# Minibinder recognition of a Ponticaulis response regulatory domain-containing protein

The target was a response regulatory domain-containing protein from Ponticaulis.

Target sequence: MSHPVTATHAAQITQVLLVDDHPAFSRLVELFANKWGKGAYKVTAVASIEEAVIALTLNVFDAILLDGRLSDDRSPGENAEILAETYQGPIILFSGMSPLNFSTSPDYSRFVGSISKDDLPKDYFVDQIQSFISKHREMRSAEANK

Starting binder: MKEISLEELARIARGLAFDGKYSGDEDIEEVKEIIEKEGKKAKEKGDEEKFRILRLFYEYLKDDDDPEDLKEVFKELKKFVEANQ

Structure prediction before any mutation:
């Protein structure tokens, strides 16, 4: 097989925006993503939807991890709709418990998938993020072809 | 047997982070034991968020022996304990 291409391929870092209003948890997400991603995953954490909208104007993100229980009294679906006004990439529900009605409720229609917060210490955590990035890309490709 | 508290955990974590006094497997095991006991207390009180965070610290520390990484983790653990006093 060919050798890895230039330092540009080696320097590519997956940028993830985390929207979660608990500072200690957000730091643990940064630590685990770096550990499992071996430096290829960088998490930027913001504490509110308003801050997330600002962050989206300042940087390009490959994925959003959106907490299911922000203290803003909005549903996950309402928060995802706000982000989707300006963000076209994958939005992933990040919750303590995967909702039983995830696949059937319109409240989750903007999410490409769900990741459990209990998966954070699993070595496949960043693989789940990458899988949803790939799924989103495939869905967008399919829509463009129809 | 002295009751182990989050205050004692913060003191141990500071030692590990700054002066290397507790930089062995035995020191890490003591921190993990304290985290487990405090997590159980949080679960018994129904404090789900505190329980989750303590469990995540435990899981992060479980096999981590990188000194620089451990210093950063212990700084974060200390911050968490102080914010929840």
């Amino acid at each position: 097989m060919s050798h890895p291409v230039t330092a540009t391929h080696a320097a590519q870092i997956t940028q993830v925006l985390l929207v979660d209003d608990h500072p200690a948890f957000s730091r643990l997400v940064e630590l685990f993503a770096n550990k499992w991603g071996k430096g290829a995953y960088k998490v930027t954490a913001v504490a509110s939807i308003e801050e997330a909208v600002i962050a989206l104007t300042l940087n390009v993100f490959d994925a959003i991890l959106l907490d299911g229980r922000l203290s803003d009294d909005r549903s996950p679906g309402e928060n995802a709709e706000i982000l989707a006004e300006t963000y076209q990439g994958p939005i992933i529900l990040f919750s303590g418990m995967s909702p039983l009605n995830f696949s059937t409720s319109p409240d989750y229609s903007r999410f490409v998938g769900s990741i459990s917060k209990d998966d954070l210490p699993k070595d496949y955590f960043v693989d789940q993020i990458q899988s949803f990035i790939s799924k989103h890309r495939e869905m967008r490709s399919a829509e463009a072809n129809k | 047997m002295k009751e182990i508290s989050l205050e004692e955990l913060a003191r141990i974590a500071r030692g590990l982070a700054f002066d290397g006094k507790y930089s062995g497997d035995e020191d890490i095991e003591e921190v993990k034991e304290i985290i487990e006991k405090e997590g159980k207390k949080a679960k018994e009180k129904g404090d789900e968020e505190k329980f989750r965070i303590l469990r995540l610290f435990y899981e992060y520390l479980k096999d981590d022996d990188d000194p620089e990484d451990l210093k950063e983790v212990f700084k974060e653990l200390k911050k968490f304990v102080e914010a929840n006093q």

All structures and outcomes here are computed predictions, and none was measured experimentally.

## The loop after helix 3

The first variant combined M1S and D64V and ranked better than the starting design, becoming the incumbent. Binder position 1 made no lasting target contact either way, while Val64, like the aspartate before it, only grazed target Lys35. Binder Val73 gained a contact with target Leu31. That nonpolar pairing may have helped, but neither change could be credited alone.

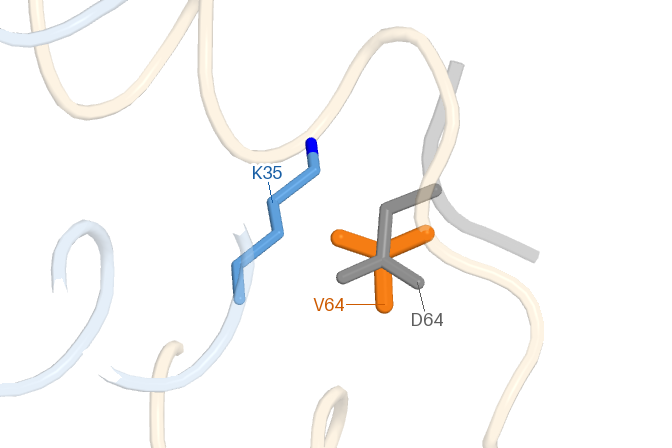
D64V near target Lys35, with the old side chain gray, the new one orange and the target blue. The close-ups each come from a single predicted structure, whose polar contacts are dashed; a bond that most other predictions lack is treated as absent in the text.

## Side chains of helices 3 and 4

F57I with F80G was predicted to destabilize the complex greatly. Binder Ile57 still met target Leu28, but Gly80 had no side chain to replace the ring against target Ala24 and merely brushed target Pro23. The pose shifted, separating binder Glu72 from target Arg27 and binder Val73 from target Leu31. The two rings may have helped seat the helices.

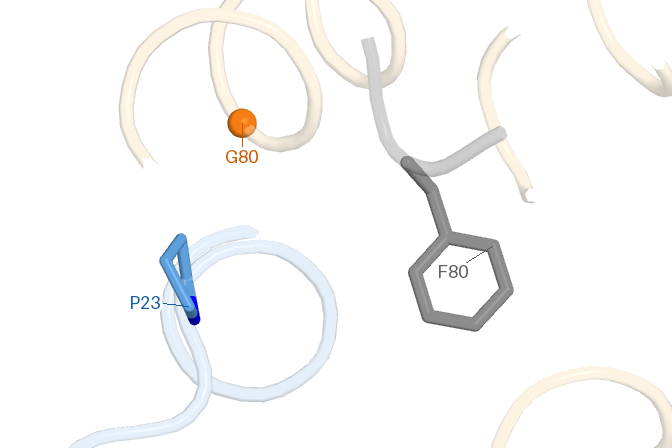
F80G near target Pro23, with the old binder laid onto the new pose.

E49N with E76D ranked about the same, and the incumbent stayed. Binder Asn49 still lay against target His22, and Asp76 preserved the salt bridge to target Arg27. Binder Ile53, Glu72 and Val73 lost contacts with target His22, Arg27 and Leu31, respectively, at no evident cost. A shorter acid at 76 seemed sufficient.

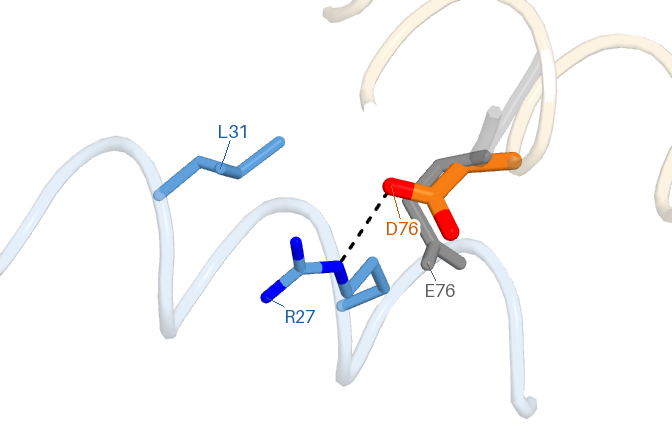
E76D with target Arg27 and Leu31.

With Y60L and E76N, predicted binding was weaker. Binder Leu60 retained target Leu31 and Phe32 but, unlike the tyrosine, did not reach target Lys35. Neutral Asn76 stayed against target Arg27 without a salt bridge, and binder Val73 again lost target Leu31. Either reduced reach or lost charge could have been responsible.

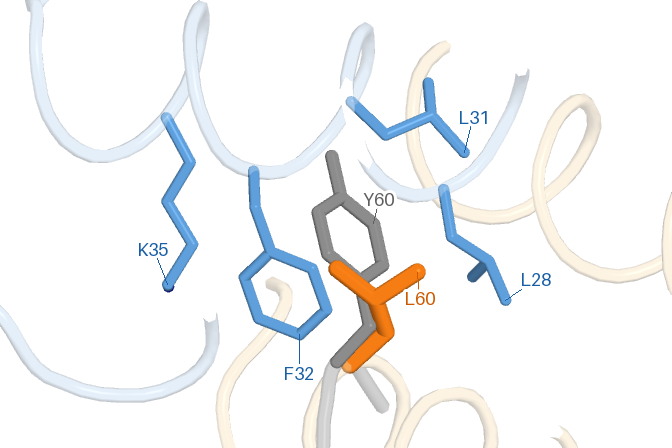
Y60L with target Leu28, Leu31, Phe32 and Lys35.

## The flanks of the hydrophobic patch

R52F with D63F was predicted to stabilize the complex, and this variant became the incumbent. Binder Arg52 had only skimmed target Phe25, Gly96, Lys117 and Asp118, whereas Phe52 rested against Phe25 and Lys117. Binder Phe63 gave up the aspartate's salt bridge to target Lys35, but made a backbone hydrogen bond to that lysine and lay against both it and target Trp36. Binder Asp69 supplied a new salt bridge to the same lysine.

Phenyl rings suit both aromatic neighbors and the hydrocarbon stems of lysines, so the pair probably buried more nonpolar surface. Their separate contributions were not resolved.

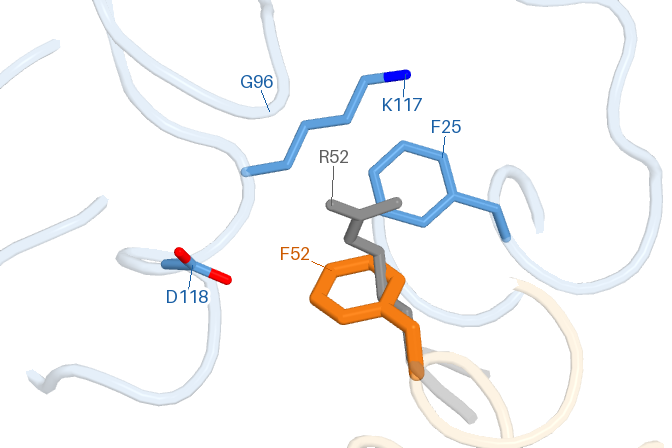
R52F with target Phe25, Gly96, Lys117 and Asp118.

## Around target Lys35

The variant carrying K2Y and Y60L was expected to be a weaker binder than the new incumbent. Binder position 2 had no persistent target contact before or after. Leu60 again fell short of target Lys35, and binder Asp69 lost its salt bridge to that residue, making the loss of Tyr60 the likelier cause.

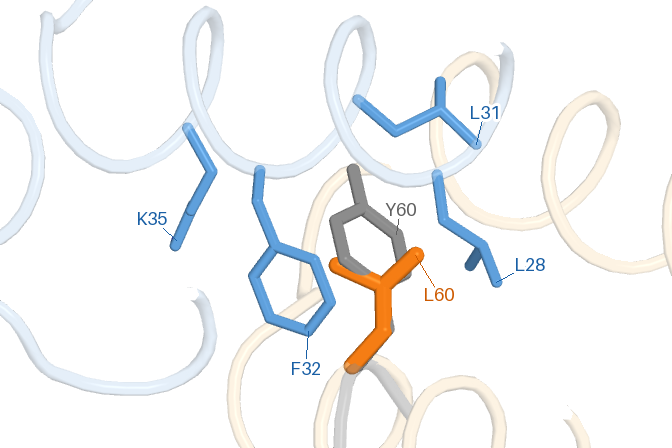
Y60L with target Leu28, Leu31, Phe32 and Lys35.

Y60L and E76N, now applied to this incumbent, ranked far worse. Binder Leu60 lost target Lys35 as before, and Asn76 exchanged the salt bridge with target Arg27 for a hydrogen bond. A new contact between binder Glu72 and target Leu31 did not compensate. The steeper fall than in the preceding variant suggested that the charge at 76 mattered too.

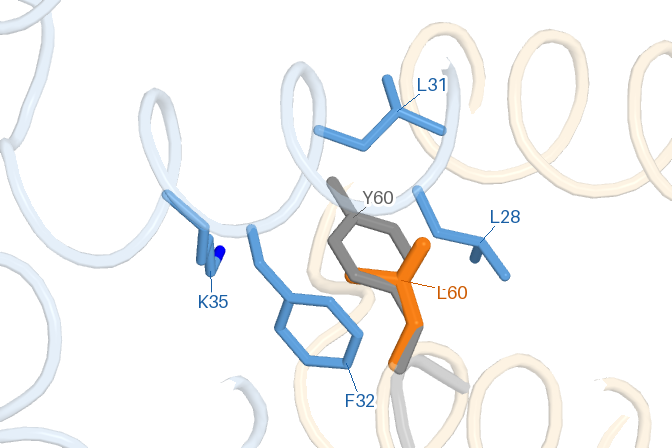
Y60L beside target Leu28, Leu31, Phe32 and Lys35.

Y60F with E76Y made predicted binding much weaker. The changes removed the hydroxyl from the binder ring lying against target Leu31, Phe32 and Lys35, and replaced the acid paired with target Arg27 with a bulky neutral ring. No reliable binding arrangement emerged, so contacts could not show which change did the damage.

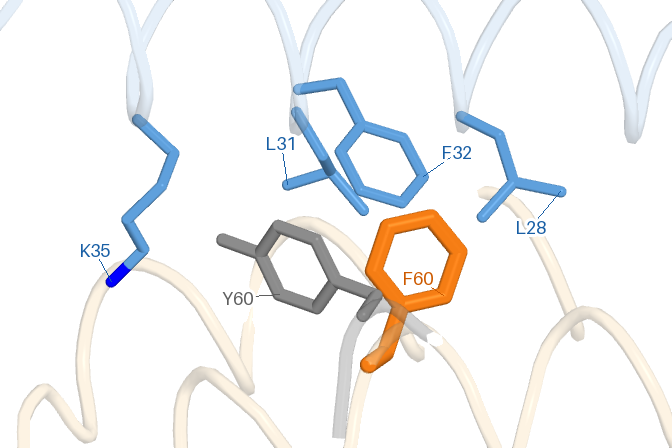
Y60F with target Leu28, Leu31, Phe32 and Lys35, the variant laid onto the earlier design's pose.

F63Y with V64M ranked worse. Binder Tyr63 kept its contact with target Trp36 and the backbone hydrogen bond to target Lys35, but no longer nestled against the lysine. Met64 lost the valine's faint touch on it, and binder Asp69 lost its salt bridge. Together the changes appeared to loosen the hold on this lysine.

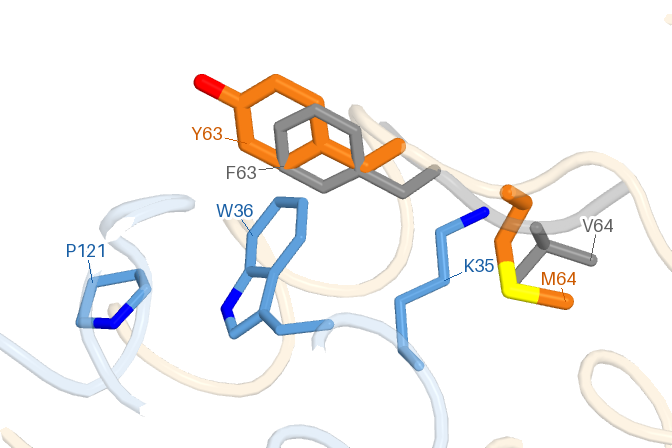
F63Y and V64M with target Lys35, Trp36 and Pro121.

## Away from the interface

L6M with K78R left predicted binding essentially unchanged and was not carried forward. Neither binder position, in helices 1 and 4 respectively, made sustained contact with the target before or after, and both changes conserved the side chain's character.

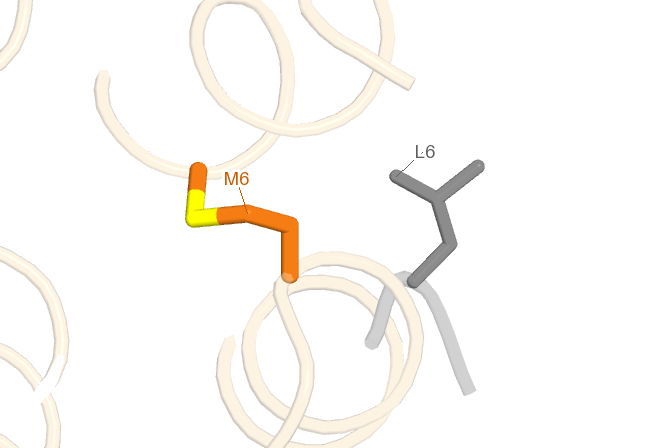
L6M, with the old binder laid onto the new pose and no target residue close enough to draw.

## Along the face of helix 3

E49Y with I53F was predicted to destabilize the complex severely. Binder Glu49 had hydrogen-bonded to target His22, and Ile53 had fitted against that histidine and target Phe25. The variant could not be placed with confidence. Two rings one helical turn apart may have crowded the site.

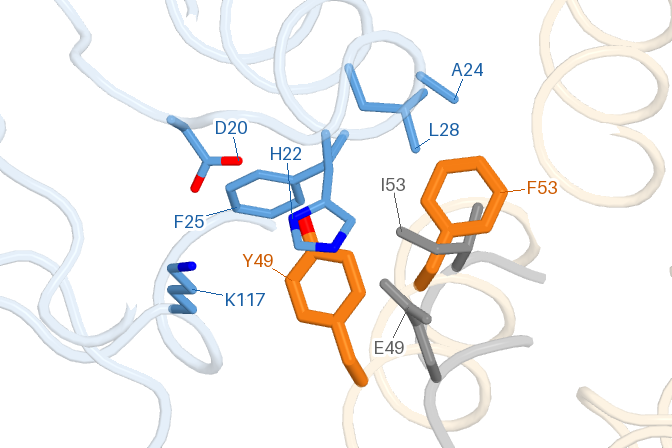
E49Y and I53F with target Asp20, His22, Ala24, Phe25, Leu28 and Lys117.

E59W with F80K ranked far worse. Binder Glu59 had contacted only target Pro121, while Trp59 also reached target Leu28, Asp118 and Leu120. These contacts belonged to a different pose, however, in which binder Lys80 had no steady partner and the former contact with target Ala24 was gone. More contacts at one residue did not mean a better interface.

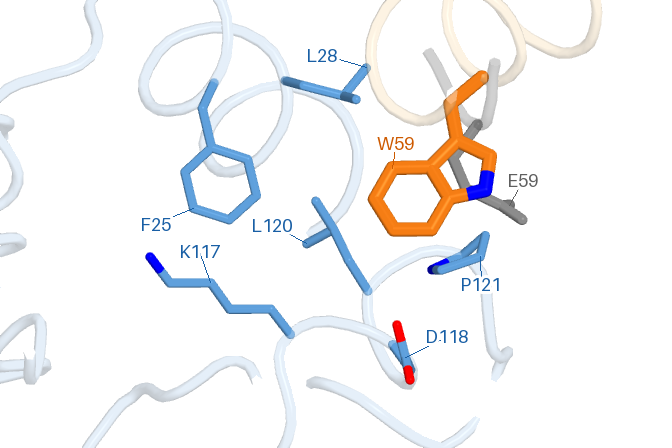
E59W with target Phe25, Leu28, Lys117, Asp118, Leu120 and Pro121, the old binder laid onto the new pose.

For I53F with E59Q, predicted binding was much weaker. No dependable pose showed what became of binder Ile53's contacts with target His22 and Phe25, or of Glu59's with target Pro121. Both variants containing Phe53 fared this way, suggesting too little room for a ring, although the lost charge at 59 could also have contributed.

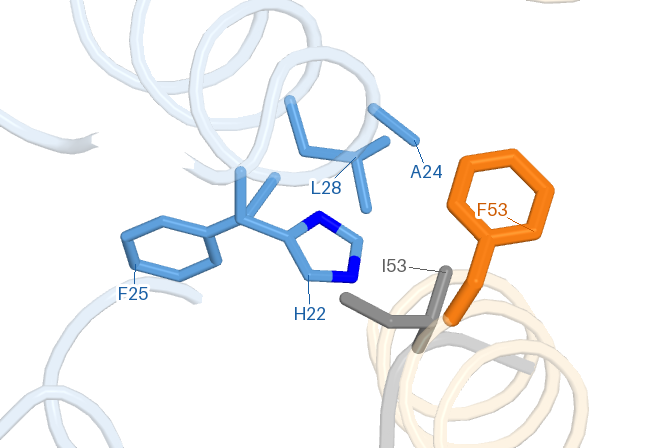
I53F with target His22, Ala24, Phe25 and Leu28.

E59R with Y60V was expected to give a far weaker binder. It reversed the binder's charge beside target Pro121 and put a short, branched residue where Tyr60 had spanned target Leu31, Phe32 and Lys35. The placement was too uncertain to interpret, though valine offers even less reach than leucine and is less suited to a helix.

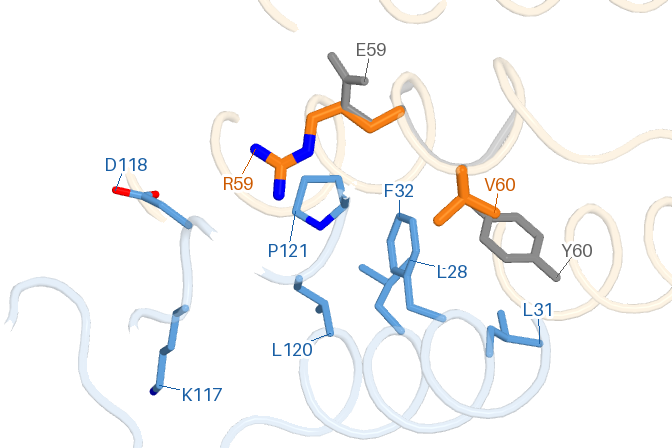
E59R and Y60V with target Leu28, Leu31, Phe32, Lys117, Asp118, Leu120 and Pro121, the variant laid onto the earlier design's pose.

F57W with E59I also ranked far worse. Binder Trp57 added target Leu31 to its contact with target Leu28, and Ile59 added target Phe32 to Pro121. Meanwhile, binder Tyr60 and Asp69 both lost target Lys35. The new side chains may have gained nonpolar contact at the expense of the fit around that lysine.

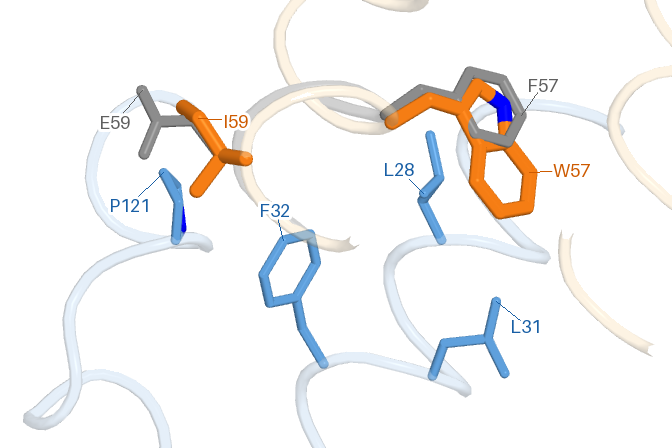
F57W and E59I with target Leu28, Leu31, Phe32 and Pro121.

E49M with F57M was predicted to destabilize the complex. Binder Met49 stayed against target His22 without the hydrogen bond, and Met57 still met target Leu28. Binder Ile53 traded target His22 for Ala24, and binder Glu72 gained target Leu31. Since E49N had been tolerated in an earlier background without such a bond, replacing the rigid ring at 57 with a flexible chain was a plausible cause, though not an isolated one.

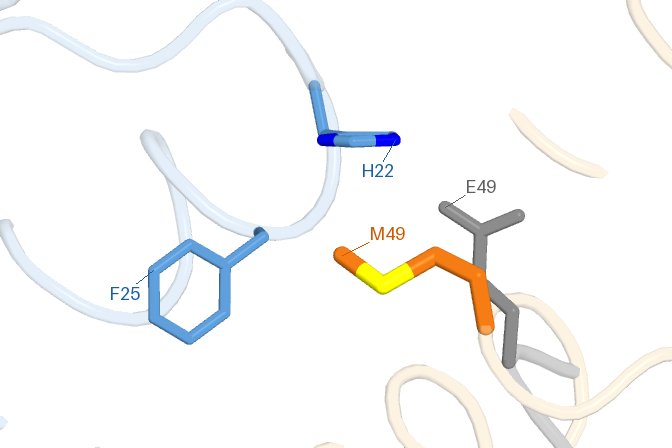
E49M with target His22 and Phe25.

## The interface as a whole

The best design carried M1S, R52F, D63F and D64V. It ranked far better than the start, and its interface was predicted with confidence.

Final binder: SKEISLEELARIARGLAFDGKYSGDEDIEEVKEIIEKEGKKAKEKGDEEKFFILRLFYEYLKFVDDPEDLKEVFKELKKFVEANQ

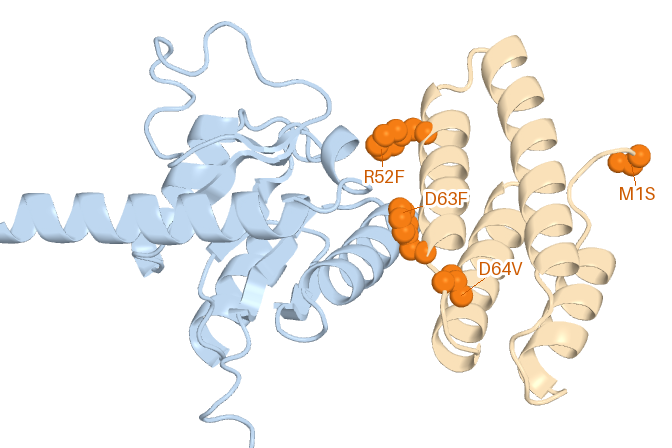
The final complex, with the target pale blue, the binder pale orange and the side chains that differ from the start as orange spheres.

The predictions favored a nonpolar face on binder helix 3. Leu56, which was never varied, sat at its center against target Phe25, Leu28, Phe32, Leu120 and Pro121. Around it, they favored a compact isoleucine at 53, phenylalanine at 57 against target Leu28, and tyrosine at 60 reaching to target Lys35. Phenylalanines at 52 and 63 extended this face toward target Phe25 and Trp36, while binder Phe80 covered target Ala24.

Polar partners lined the rim. Binder Glu72 and Glu76 paired with target Arg27, binder Asp65 and Asp69 with target Lys35, and binder Arg55 with target Asp118, while binder Glu49 hydrogen-bonded to target His22. The predictions favored keeping an acid at 76, with aspartate tolerated, and glutamate at 59 beside target Pro121.

They disfavored variants with a ring at 53, a shorter side chain at 60, a neutral residue at 76, or any tested replacement at 57, 59 or 80. Because every change was made in a pair, these preferences remained inferences, but added contacts were not favored when they came with a displaced pose or a looser hold on target Lys35.